Editing an antibody Fv against a DUF3240 protein

Our target is a DUF3240 domain-containing protein from Pseudomonadota.

Target sequence: MADFCLTLICPPTVEEKLLDVLLANAGSEVFTSTPTHSHGSGQQRLSATEQVMGRSRAMQVSVLLTTEELEQLRALLQRDFAGTGVRYWATPLALDGEFA

Starting Fv, with each chain numbered sequentially: VH: EVQLVESGGVLVKPGGSLKLSCAASGFTSSNFLDSWVRQTPEKRLEWVATIFEQLGREYYTDDVKGRFTVSRDNARNNLFLQMSHLRSEDTGIYYCSRFVLRTKLFFWGRGTTLTVSS VL: DIQMTQSPTSLSVSVGETVTITCRISENVYNALAWYQQKEGKSPQLLVYAASNLADGVPSRFSGSGSGTQYSLKINSLQSEDFGNYYCQHYGLRPWTFGGGTKVEIK

Computed backbone of the complex, before any changes:
């Protein structure tokens, strides 16, 4: 049973590495990923085309975690993804399940 | 209880084609990655191809790109490896492997032997 | 490129000895490291996953340790059924890679 949904917004430069790490370290829960665009990113992180348009490509990743798994994963990401521009938040879950 | 069973390995001439199959049974999780792993005659183990259907992602080792295609039939819980332009270096035992995300466990089949020789 | 060095390549040991096999990796694999035993004619059998967790049914004389770029498999008081080949494998980054193997044989 999961306690949180962790959502991350990931820039393209680290997206494959982040997904690989999540696949290896995500606990018992399904996750999803969605191509998206990030608004309000700092200009120094944008390509020339992105600077003209005021947005950047990103991937939104969601993973369901227990409290312990979230703490462990946050510590890992803080240690190894610092400075990469990955942003995150965690939302508590009232319940989760799968119709089998 | 859980079982992976490979089939389709035979003797094939260089340049030939072959499709390997893996039947999975007894698994309860819907969240997994399926892979083909080969073991060379020198006992080296190599990941050949992996599929994560939920994210629509396939991964291949460099020397098989353009020649091998991994796929799944989810209705029958079957994994496939379509191989073409086979080379003698492709000779080995091909294992089906499943990584279950919930448990972080790898499960393995018994392997099927492919020999590529004139 | 991720480089993965498993050592030693072979060991000749007696029953009752303690064996340590080391896997060194050129990059951090985030504890996503597994150890396998393979007997002649059989598929690989999972011993350890996530660096230190024993798979079901694996005797407690096996233990895994390490983090980051260096990991070890230890066999305390080796038994006769422990002779065979051992492989490390990381799954932390693409491509997933096996070490070159370690043959453990009777002295």
């Amino acid at each position: 049973m999961a306690d949180f949904c962790l959502t991350l917004i990931c820039p393209p430069t680290v997206e494959e590495k982040l997904l690989d790490v999540l696949l290896a370290n995500a606990g018992s829960e399904v996750f999803t990923s969605t191509p998206t665009h990030s608004h309000g990113s700092g200009q120094q992180r944008l390509s020339a085309t992105e600077q003209v348009m005021g947005r950047s490509r990103a991937m939104q990743v969601s993973v369901l975690l227990t409290t312990e798994e979230l703490e462990q994963l946050r510590a890992l990401l803080q240690r190894d993804f610092a400075g990469t521009g990955v942003r995150y938040w965690a939302t508590p879950l009232a319940l989760d399940g799968e119709f089998a | 209880e859980v079982q992976l069973v490979e089939s389709g390995g035979v003797l094939v001439k260089p340049g030939g084609s072959l499709k390997l199959s893996c039947a999975a049974s007894g698994f309860t999780s819907s969240n997994f990655l399926d892979s083909w792993v080969r073991q060379t005659p020198e006992k080296r183990l190599e990941w050949v191809a992996t599929i994560f259907e939920q994210l629509g992602r396939e991964y291949y080792t460099d020397d098989v790109k353009g020649r091998f295609t991994v796929s799944r039939d989810n209705a029958r819980n079957n994994l496939f490896l379509q191989m073409s332009h086979l080379r003698s270096e492709d000779t080995g035992i091909y294992y089906c492997s499943r990584f279950v995300l919930r448990t972080k466990l790898f499960f393995w089949g018994r392997g099927t032997t492919l020999t590529v020789s004139s | 490129d991720i480089q993965m060095t498993q050592s030693p390549t072979s060991l000749s040991v007696s029953v009752g000895e303690t064996v340590t096999i080391t896997c060194r990796i050129s990059e951090n694999v985030y504890n996503a490291l597994a150890w396998y035993q393979q007997k002649e004619g059989k598929s690989p059998q999972l011993l350890v996953y996530a660096a230190s967790n024993l798979a079901d049914g694996v005797p407690s004389r096996f233990s895994g340790s390490g983090s980051g770029t260096q990991y070890s498999l230890k066999i305390n008081s080796l038994q006769s059924e422990d002779f065979g080949n051992y492989y490390c494998q990381h799954y932390g980054l693409r491509p997933w890679t096996f070490g070159g193997g370690t043959k453990v044989e009777i002295k």

Every structure and binding outcome here is a computed prediction, and none comes from an assay.

We begin with heavy-chain Leu55Lys/light-chain Tyr30Met. Predicted affinity for the target worsens sharply against the starting design, our reference. There, Leu55 rests on target Phe31 and Thr32, while Tyr30 hydrogen-bonds to target Lys17 and lies against Val21, Leu76 and Asp80. The variant cannot be placed reliably. Adding charge at a greasy contact and removing a well-connected ring could each be responsible.

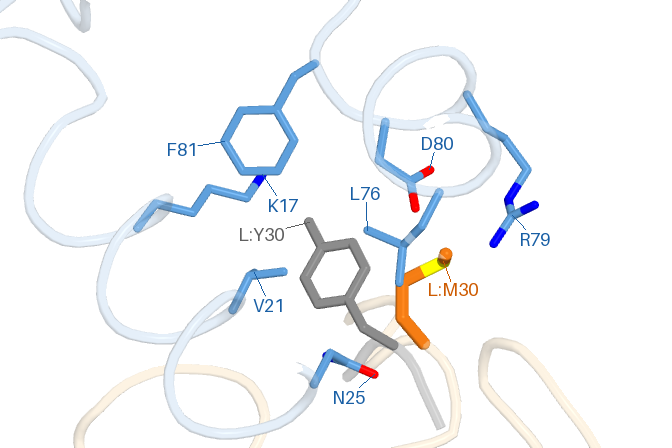
Light-chain Tyr30Met laid onto the earlier pose near target Lys17, Val21 and Leu76, with the old side chain gray, the new one orange and target residues blue. The close-ups each come from a single predicted structure, whose polar contacts are dashed; the description keeps to bonds found in a majority of the models.

With heavy-chain Leu33Arg/Phe52Pro/light-chain Tyr30Leu, predicted affinity falls steeply. Leu33 and Phe52 both cover target Leu23, and Phe52 also reaches target Phe31. No dependable pose emerges, but arginine and proline seem poor substitutes on that hydrophobic surface, and leucine cannot supply the hydrogen bond of Tyr30.

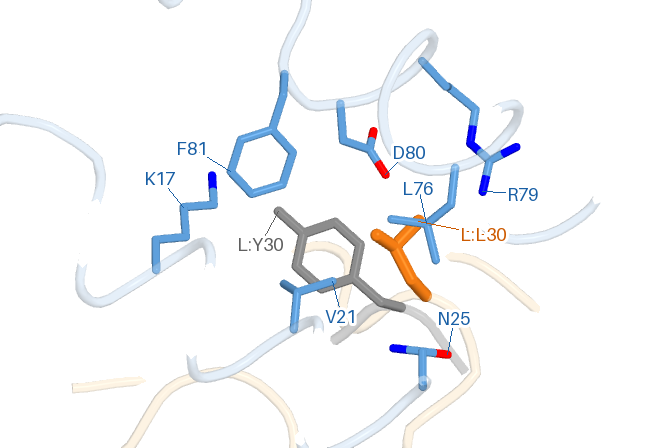
Light-chain Tyr30Leu laid onto the earlier pose near target Lys17, Val21 and Leu76.

Let's talk about light-chain Gly92Val/Arg94Asn. The pair is predicted to hurt binding. Both sit in CDR-L3, where Gly92 grazes target Asp20, Val21 and Ala24, and Arg94 lies against Asp20 with a backbone hydrogen bond. The new pose is uncertain. Valine may crowd the target helix, and asparagine gives up a positive charge beside an acid.

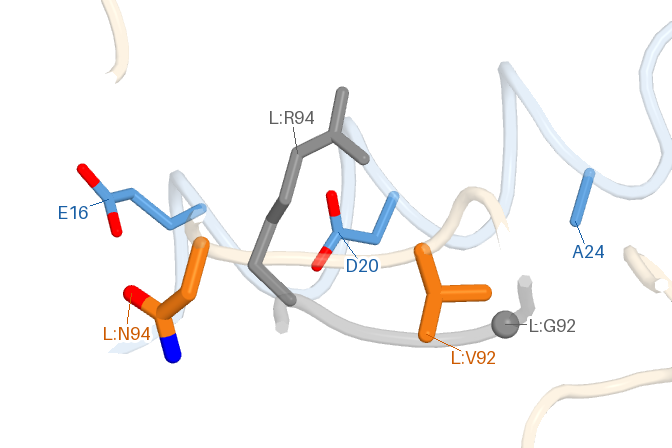
Light-chain Gly92Val/Arg94Asn with target Glu16, Asp20 and Ala24.

Heavy-chain Phe99Asp/light-chain Tyr30Phe is a large loss for predicted binding. Phe99, in CDR-H3, only brushes target Leu23, but aspartate would bring a charge near that leucine. Phenylalanine at light-chain 30 keeps the ring and drops the hydroxyl. With both changed and no trustworthy pose, we cannot say whether the hydroxyl itself matters.

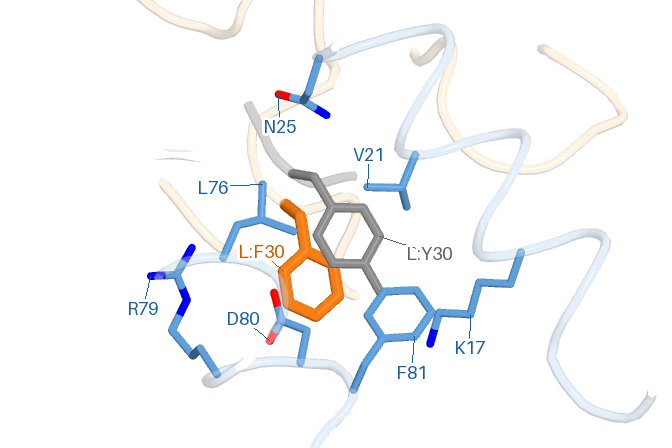
Light-chain Tyr30Phe laid onto the earlier pose near target Lys17, Val21 and Asp80.

Next is heavy-chain Phe52Arg/light-chain Gly92Pro. Modelled affinity is much worse. The variant finds no convincing placement, so we reason from the reference: arginine replaces a ring touching target Leu23 and Phe31, and proline restricts the backbone where CDR-L3 passes close to the target.

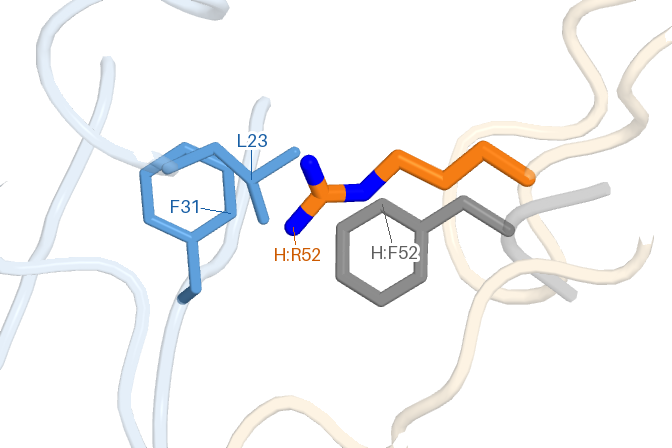
Heavy-chain Phe52Arg with target Leu23 and Phe31.

With heavy-chain Ser30Gln/Phe99Leu/Lys104Ala, computed affinity falls. In the reference, Ser30 hydrogen-bonds to target Glu98, Phe99 skims target Leu23, and Lys104 leans on target Asn25. Alanine is probably too short to keep that last contact, though an unresolved pose leaves all three edits under suspicion.

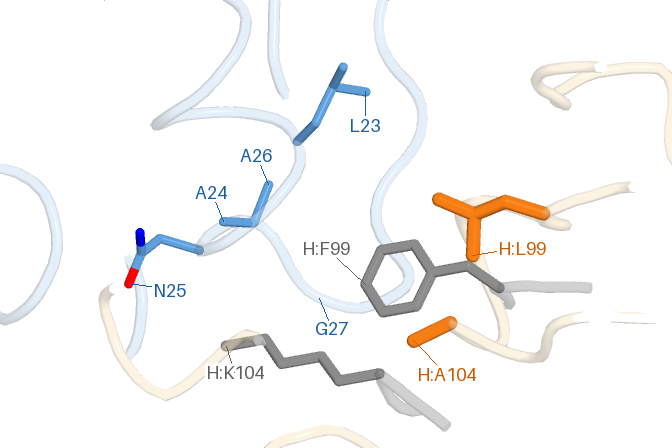
Heavy-chain Lys104Ala/Phe99Leu with target Leu23, Ala24 and Asn25.

Now consider heavy-chain Leu101Arg/light-chain Asn28Gly/Arg94Asp. It hurts predicted binding badly. Leu101 is another cover for target Leu23, Asn28 lightly touches target Asp80, and Arg94 meets target Asp20. We have no reliable new contacts to read, but a charge beside Leu23 and an acid facing Asp20 both look unfavorable.

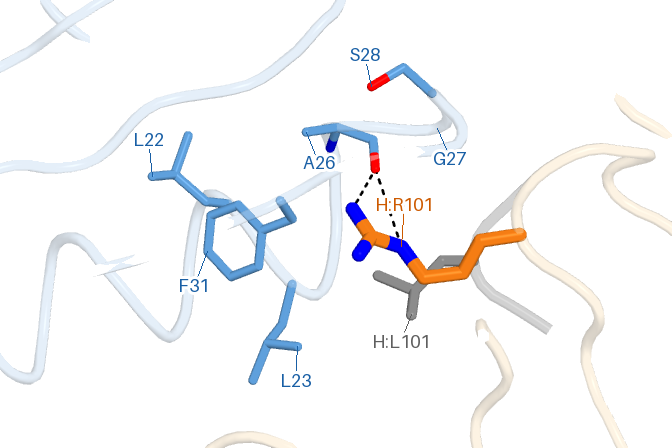
Heavy-chain Leu101Arg with target Leu23, Gly27, Ser28 and Phe31.

Heavy-chain Ser30Arg/Glu53Asp is a predicted gain for binding. In CDR-H1, the serine's hydrogen bond to target Glu98 becomes an arginine salt bridge, while position 53 makes no lasting contact before or after. The salt bridge is the natural explanation, although it is not tested alone.

Other contacts shift too. Light-chain Tyr30 gains target Phe81 and a backbone hydrogen bond with target Asn25, while heavy-chain Leu33, Phe52 and Leu55 lose their packing on target Leu23, Phe31 and Thr32, respectively. Both edits go forward in the new reference.

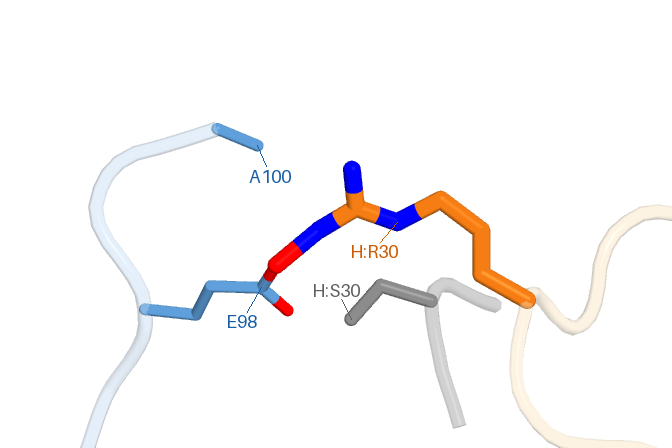
Heavy-chain Ser30Arg with target Glu98 and Ala100.

Next comes light-chain Tyr91Trp. Predicted affinity worsens greatly. Tyr91, in CDR-L3, sits against the small target residue Ala24, and with tryptophan there the model settles on no clear pose. Because this is a single edit, we can assign the loss to it. The larger ring probably does not fit.

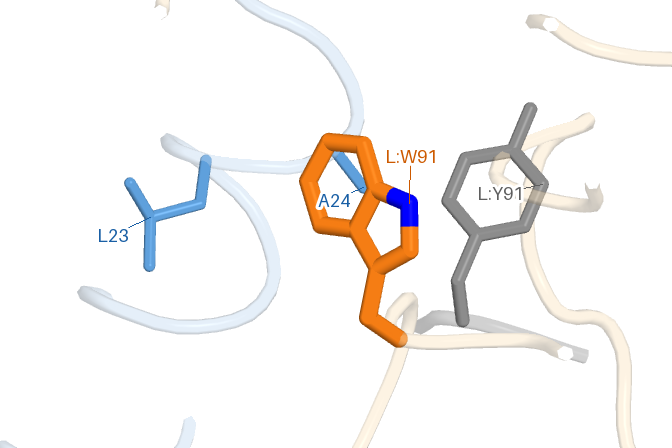
Light-chain Tyr91Trp with target Leu23 and Ala24.

With light-chain Gly92Asp, expected affinity drops a long way. Glycine just touches target Asp20, Val21 and Ala24, and aspartate leaves the pose in doubt. Repulsion from Asp20 may contribute, but the valine and proline variants also lose, so a need for glycine's small size or backbone freedom is the broader inference.

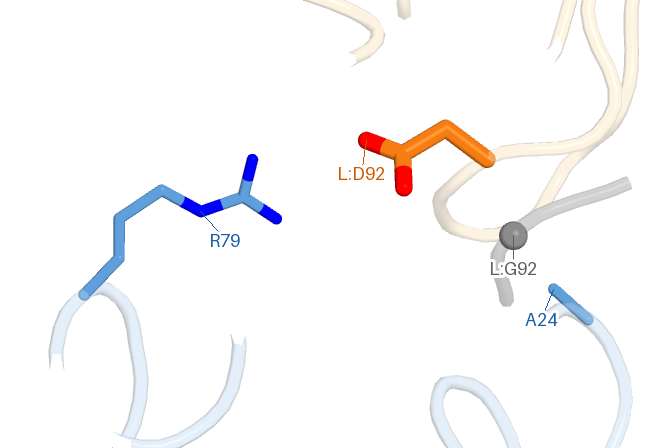
Light-chain Gly92Asp with target Ala24 and Arg79.

Let's turn to heavy-chain Phe52Tyr/light-chain Leu93Val. It hurts binding in the prediction. Tyrosine sits more firmly on target Leu23 than phenylalanine does in this reference, and valine keeps leucine's contact with target Lys17. The shorter valine may cover that lysine less well, but the contacts do not explain the loss.

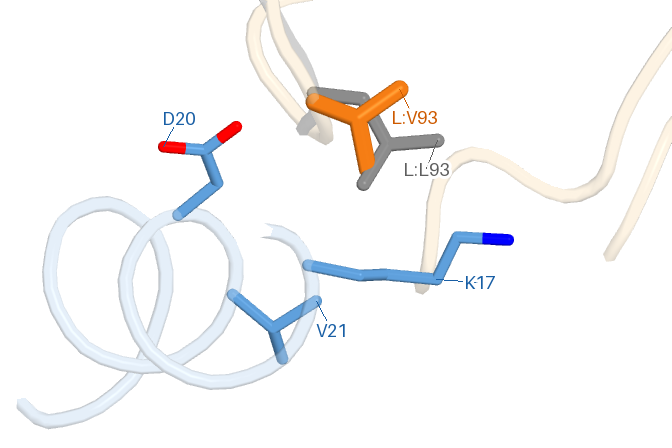
Light-chain Leu93Val with target Lys17, Asp20 and Val21.

Heavy-chain Leu55Phe/Leu101Phe is a loss for modelled binding. Position 55 moves from target Leu19 and Leu23 to Phe31 and Thr32, and position 101 goes from grazing Leu23 to resting on it. Heavy-chain Gln54 picks up target Phe31, but light-chain Tyr30 loses target Phe81. The bulkier rings may shift the Fv, trading away better contacts elsewhere.

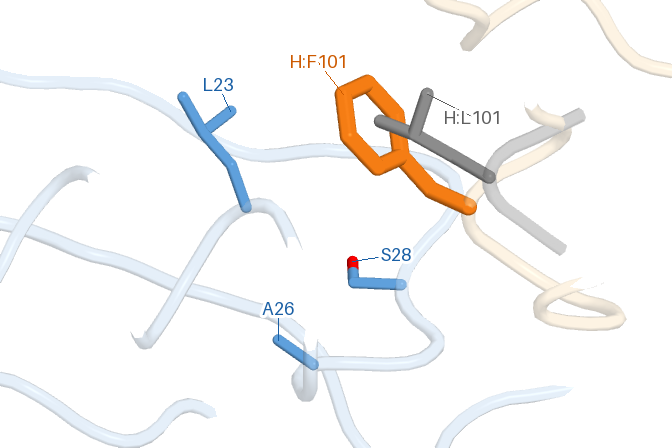
Heavy-chain Leu101Phe with target Leu23, Ala26 and Ser28.

Then we have light-chain Asn28Tyr/Tyr30Val. Computed affinity is far worse, with no credible pose. In this reference, Asn28 hydrogen-bonds to target Asp80, and Tyr30 spans target Lys17, Val21, Leu76, Asp80 and Phe81. Valine is unlikely to reach across that surface. Methionine, leucine, phenylalanine and valine at position 30 all accompany large losses, though always alongside other edits.

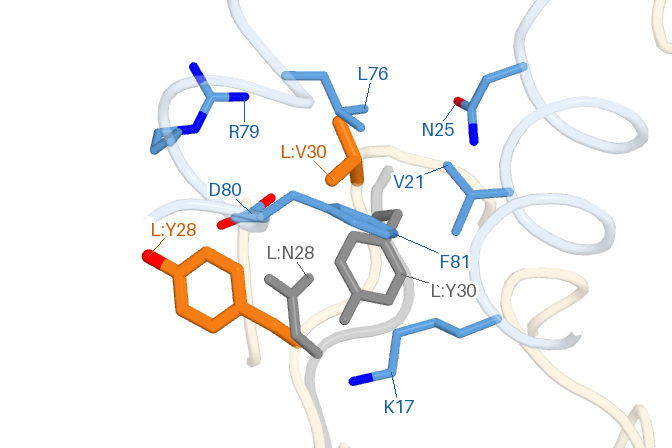
Light-chain Tyr30Val/Asn28Tyr laid onto the earlier pose near target Val21, Leu76, Asp80 and Phe81.

With heavy-chain Phe52Tyr/Arg57Phe/Arg102Lys, predicted affinity rises. Tyr52 firms up the contact with target Leu23, and Phe57 joins it, giving up arginine's salt bridge to target Glu16. Lys102 stays against target Glu29, but its salt bridge moves from there to Glu69, and it hydrogen-bonds to the backbone of target Gly27.

Heavy-chain Leu55 also gains target Phe31, and light-chain Arg94 reaches target Glu16. Tyr52 has now appeared in both a loss and a gain, so its own contribution is unclear. All three edits enter the reference.

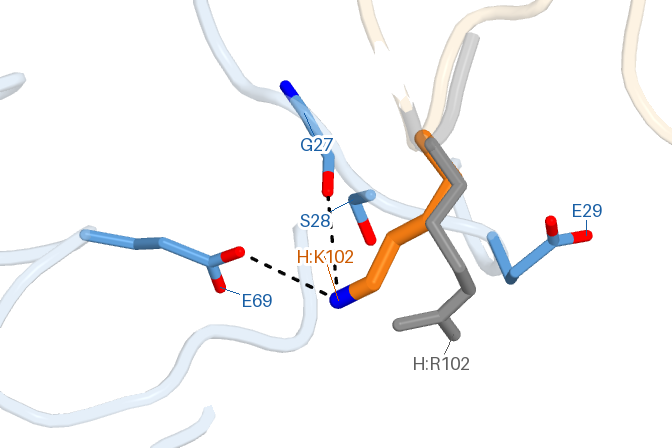
Heavy-chain Arg102Lys with target Gly27, Glu29 and Glu69.

Let's talk about the reversal, heavy-chain Phe57Arg. It is predicted to hurt binding. Arginine recovers the salt bridge to target Glu16 and gives up the packing on Leu23. Light-chain Arg94 loses Glu16, and light-chain Tyr30 loses its backbone hydrogen bond with target Asn25. This isolates a benefit of Phe57 in this reference, perhaps partly because two arginines would compete for one glutamate.

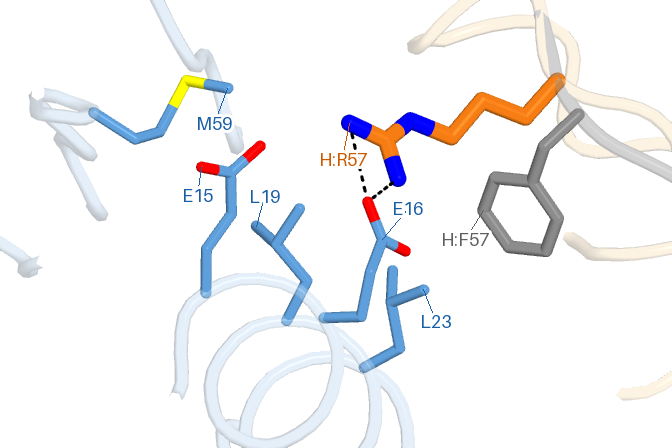
Heavy-chain Phe57Arg with target Glu16, Leu19 and Leu23.

Light-chain Ala51Ile is a gain for predicted binding. Neither side chain at this CDR-L2 position holds a contact with the target. What changes is light-chain Asn31, which now lies against target Leu76 and hydrogen-bonds to Arg79. The larger isoleucine may help position CDR-L1 from behind. We carry it into the reference.

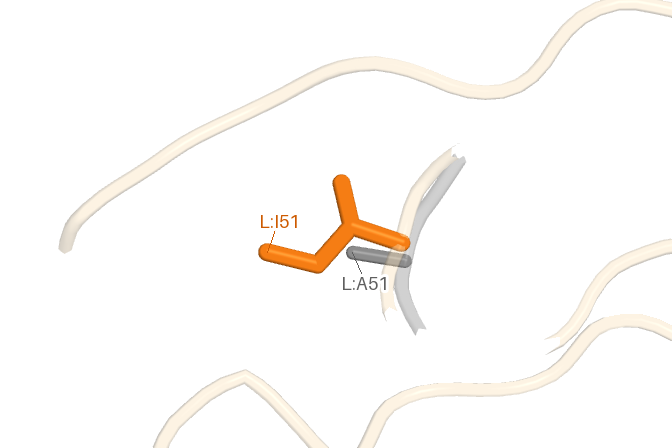
Light-chain Ala51Ile, with no target residue close enough to be drawn.

Next is heavy-chain Lys104Met/light-chain Asn31Asp/Gly92Lys. Modelled affinity worsens severely, and the pose becomes unreliable. Methionine cannot reproduce the hydrogen bond from Lys104 to the backbone of target Asn25. Aspartate might pair with target Arg79, but would also sit beside Leu76. Lysine fills the tight space at Gly92, where the opposite charge also loses. Any of these could contribute.

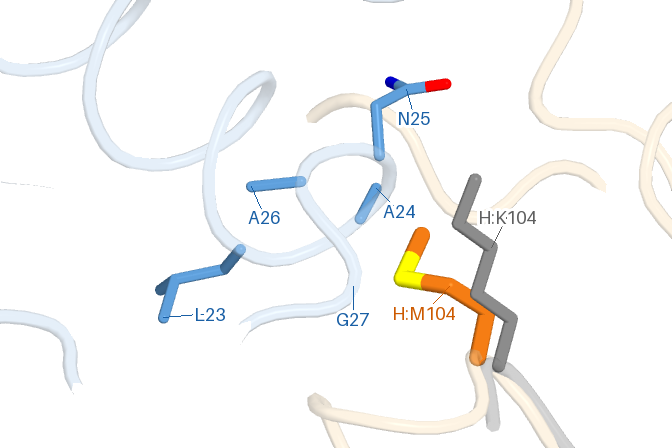
Heavy-chain Lys104Met laid onto the earlier pose near target Ala24, Asn25 and Ala26.

With heavy-chain Phe57Arg/light-chain Arg94His, predicted affinity stays about where it was. In this reference, Phe57 only grazes target Asp20, and Arg94 forms salt bridges to both Glu16 and Asp20. In the variant, Arg57 takes over Glu16 and rests on target Leu19, while His94 hydrogen-bonds to Asp20. That fits the idea that one arginine at Glu16 is enough, although Ile51 has also arrived since the earlier reversal. The reference stands.

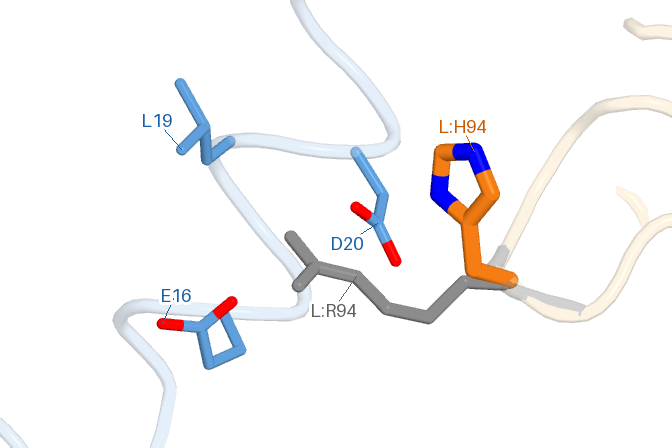
Light-chain Arg94His with target Glu16, Leu19 and Asp20.

The best design overall therefore carries heavy-chain Ser30Arg/Phe52Tyr/Glu53Asp/Arg57Phe/Arg102Lys and light-chain Ala51Ile. Its predicted binding is far better than that of the start, with moderate confidence in the modelled interface.

Final sequences: VH: EVQLVESGGVLVKPGGSLKLSCAASGFTSRNFLDSWVRQTPEKRLEWVATIYDQLGFEYYTDDVKGRFTVSRDNARNNLFLQMSHLRSEDTGIYYCSRFVLKTKLFFWGRGTTLTVSS VL: DIQMTQSPTSLSVSVGETVTITCRISENVYNALAWYQQKEGKSPQLLVYAISNLADGVPSRFSGSGSGTQYSLKINSLQSEDFGNYYCQHYGLRPWTFGGGTKVEIK

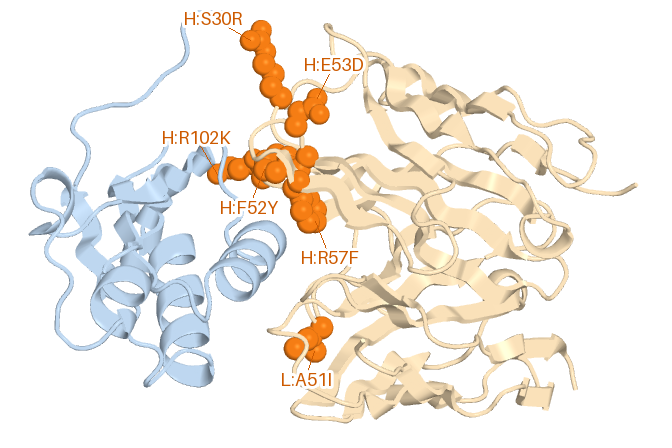
The final complex, with the target pale blue, the binder pale orange and side chains that differ from the start as orange spheres.

So what does this target want? The predictions favor hydrophobic cover for target Leu19, Leu23 and Phe31, supplied by heavy-chain Leu33, Tyr52 and Leu55. Target Ala24 is met by heavy-chain Phe99 and light-chain Tyr91. Around this patch, they favor positive side chains facing the target's acids: heavy-chain Arg30 at Glu98, heavy-chain Lys102 at Glu69, and light-chain Arg94 at Glu16 and Asp20. Heavy-chain Phe57 suits that arrangement, while arginine there breaks even when paired with light-chain His94.

They also favor keeping light-chain Tyr30 across target Lys17, Val21, Asp80 and Phe81, with the amides of light-chain Asn28 and Asn31 bonding to target Asp80 and Arg79, and Ile51 as a likely support. Light-chain Leu93 stays on target Lys17, and heavy-chain Lys104 on target Asn25.

The clearest things to avoid are tryptophan at light-chain 91 and aspartate at light-chain 92, where no variant improves on glycine. On the weaker evidence of combined edits, the predictions also argue against replacing light-chain Tyr30, putting charge on the residues that cover target Leu23, enlarging heavy-chain Leu55 and Leu101 together, or facing target Asp20 with another acid.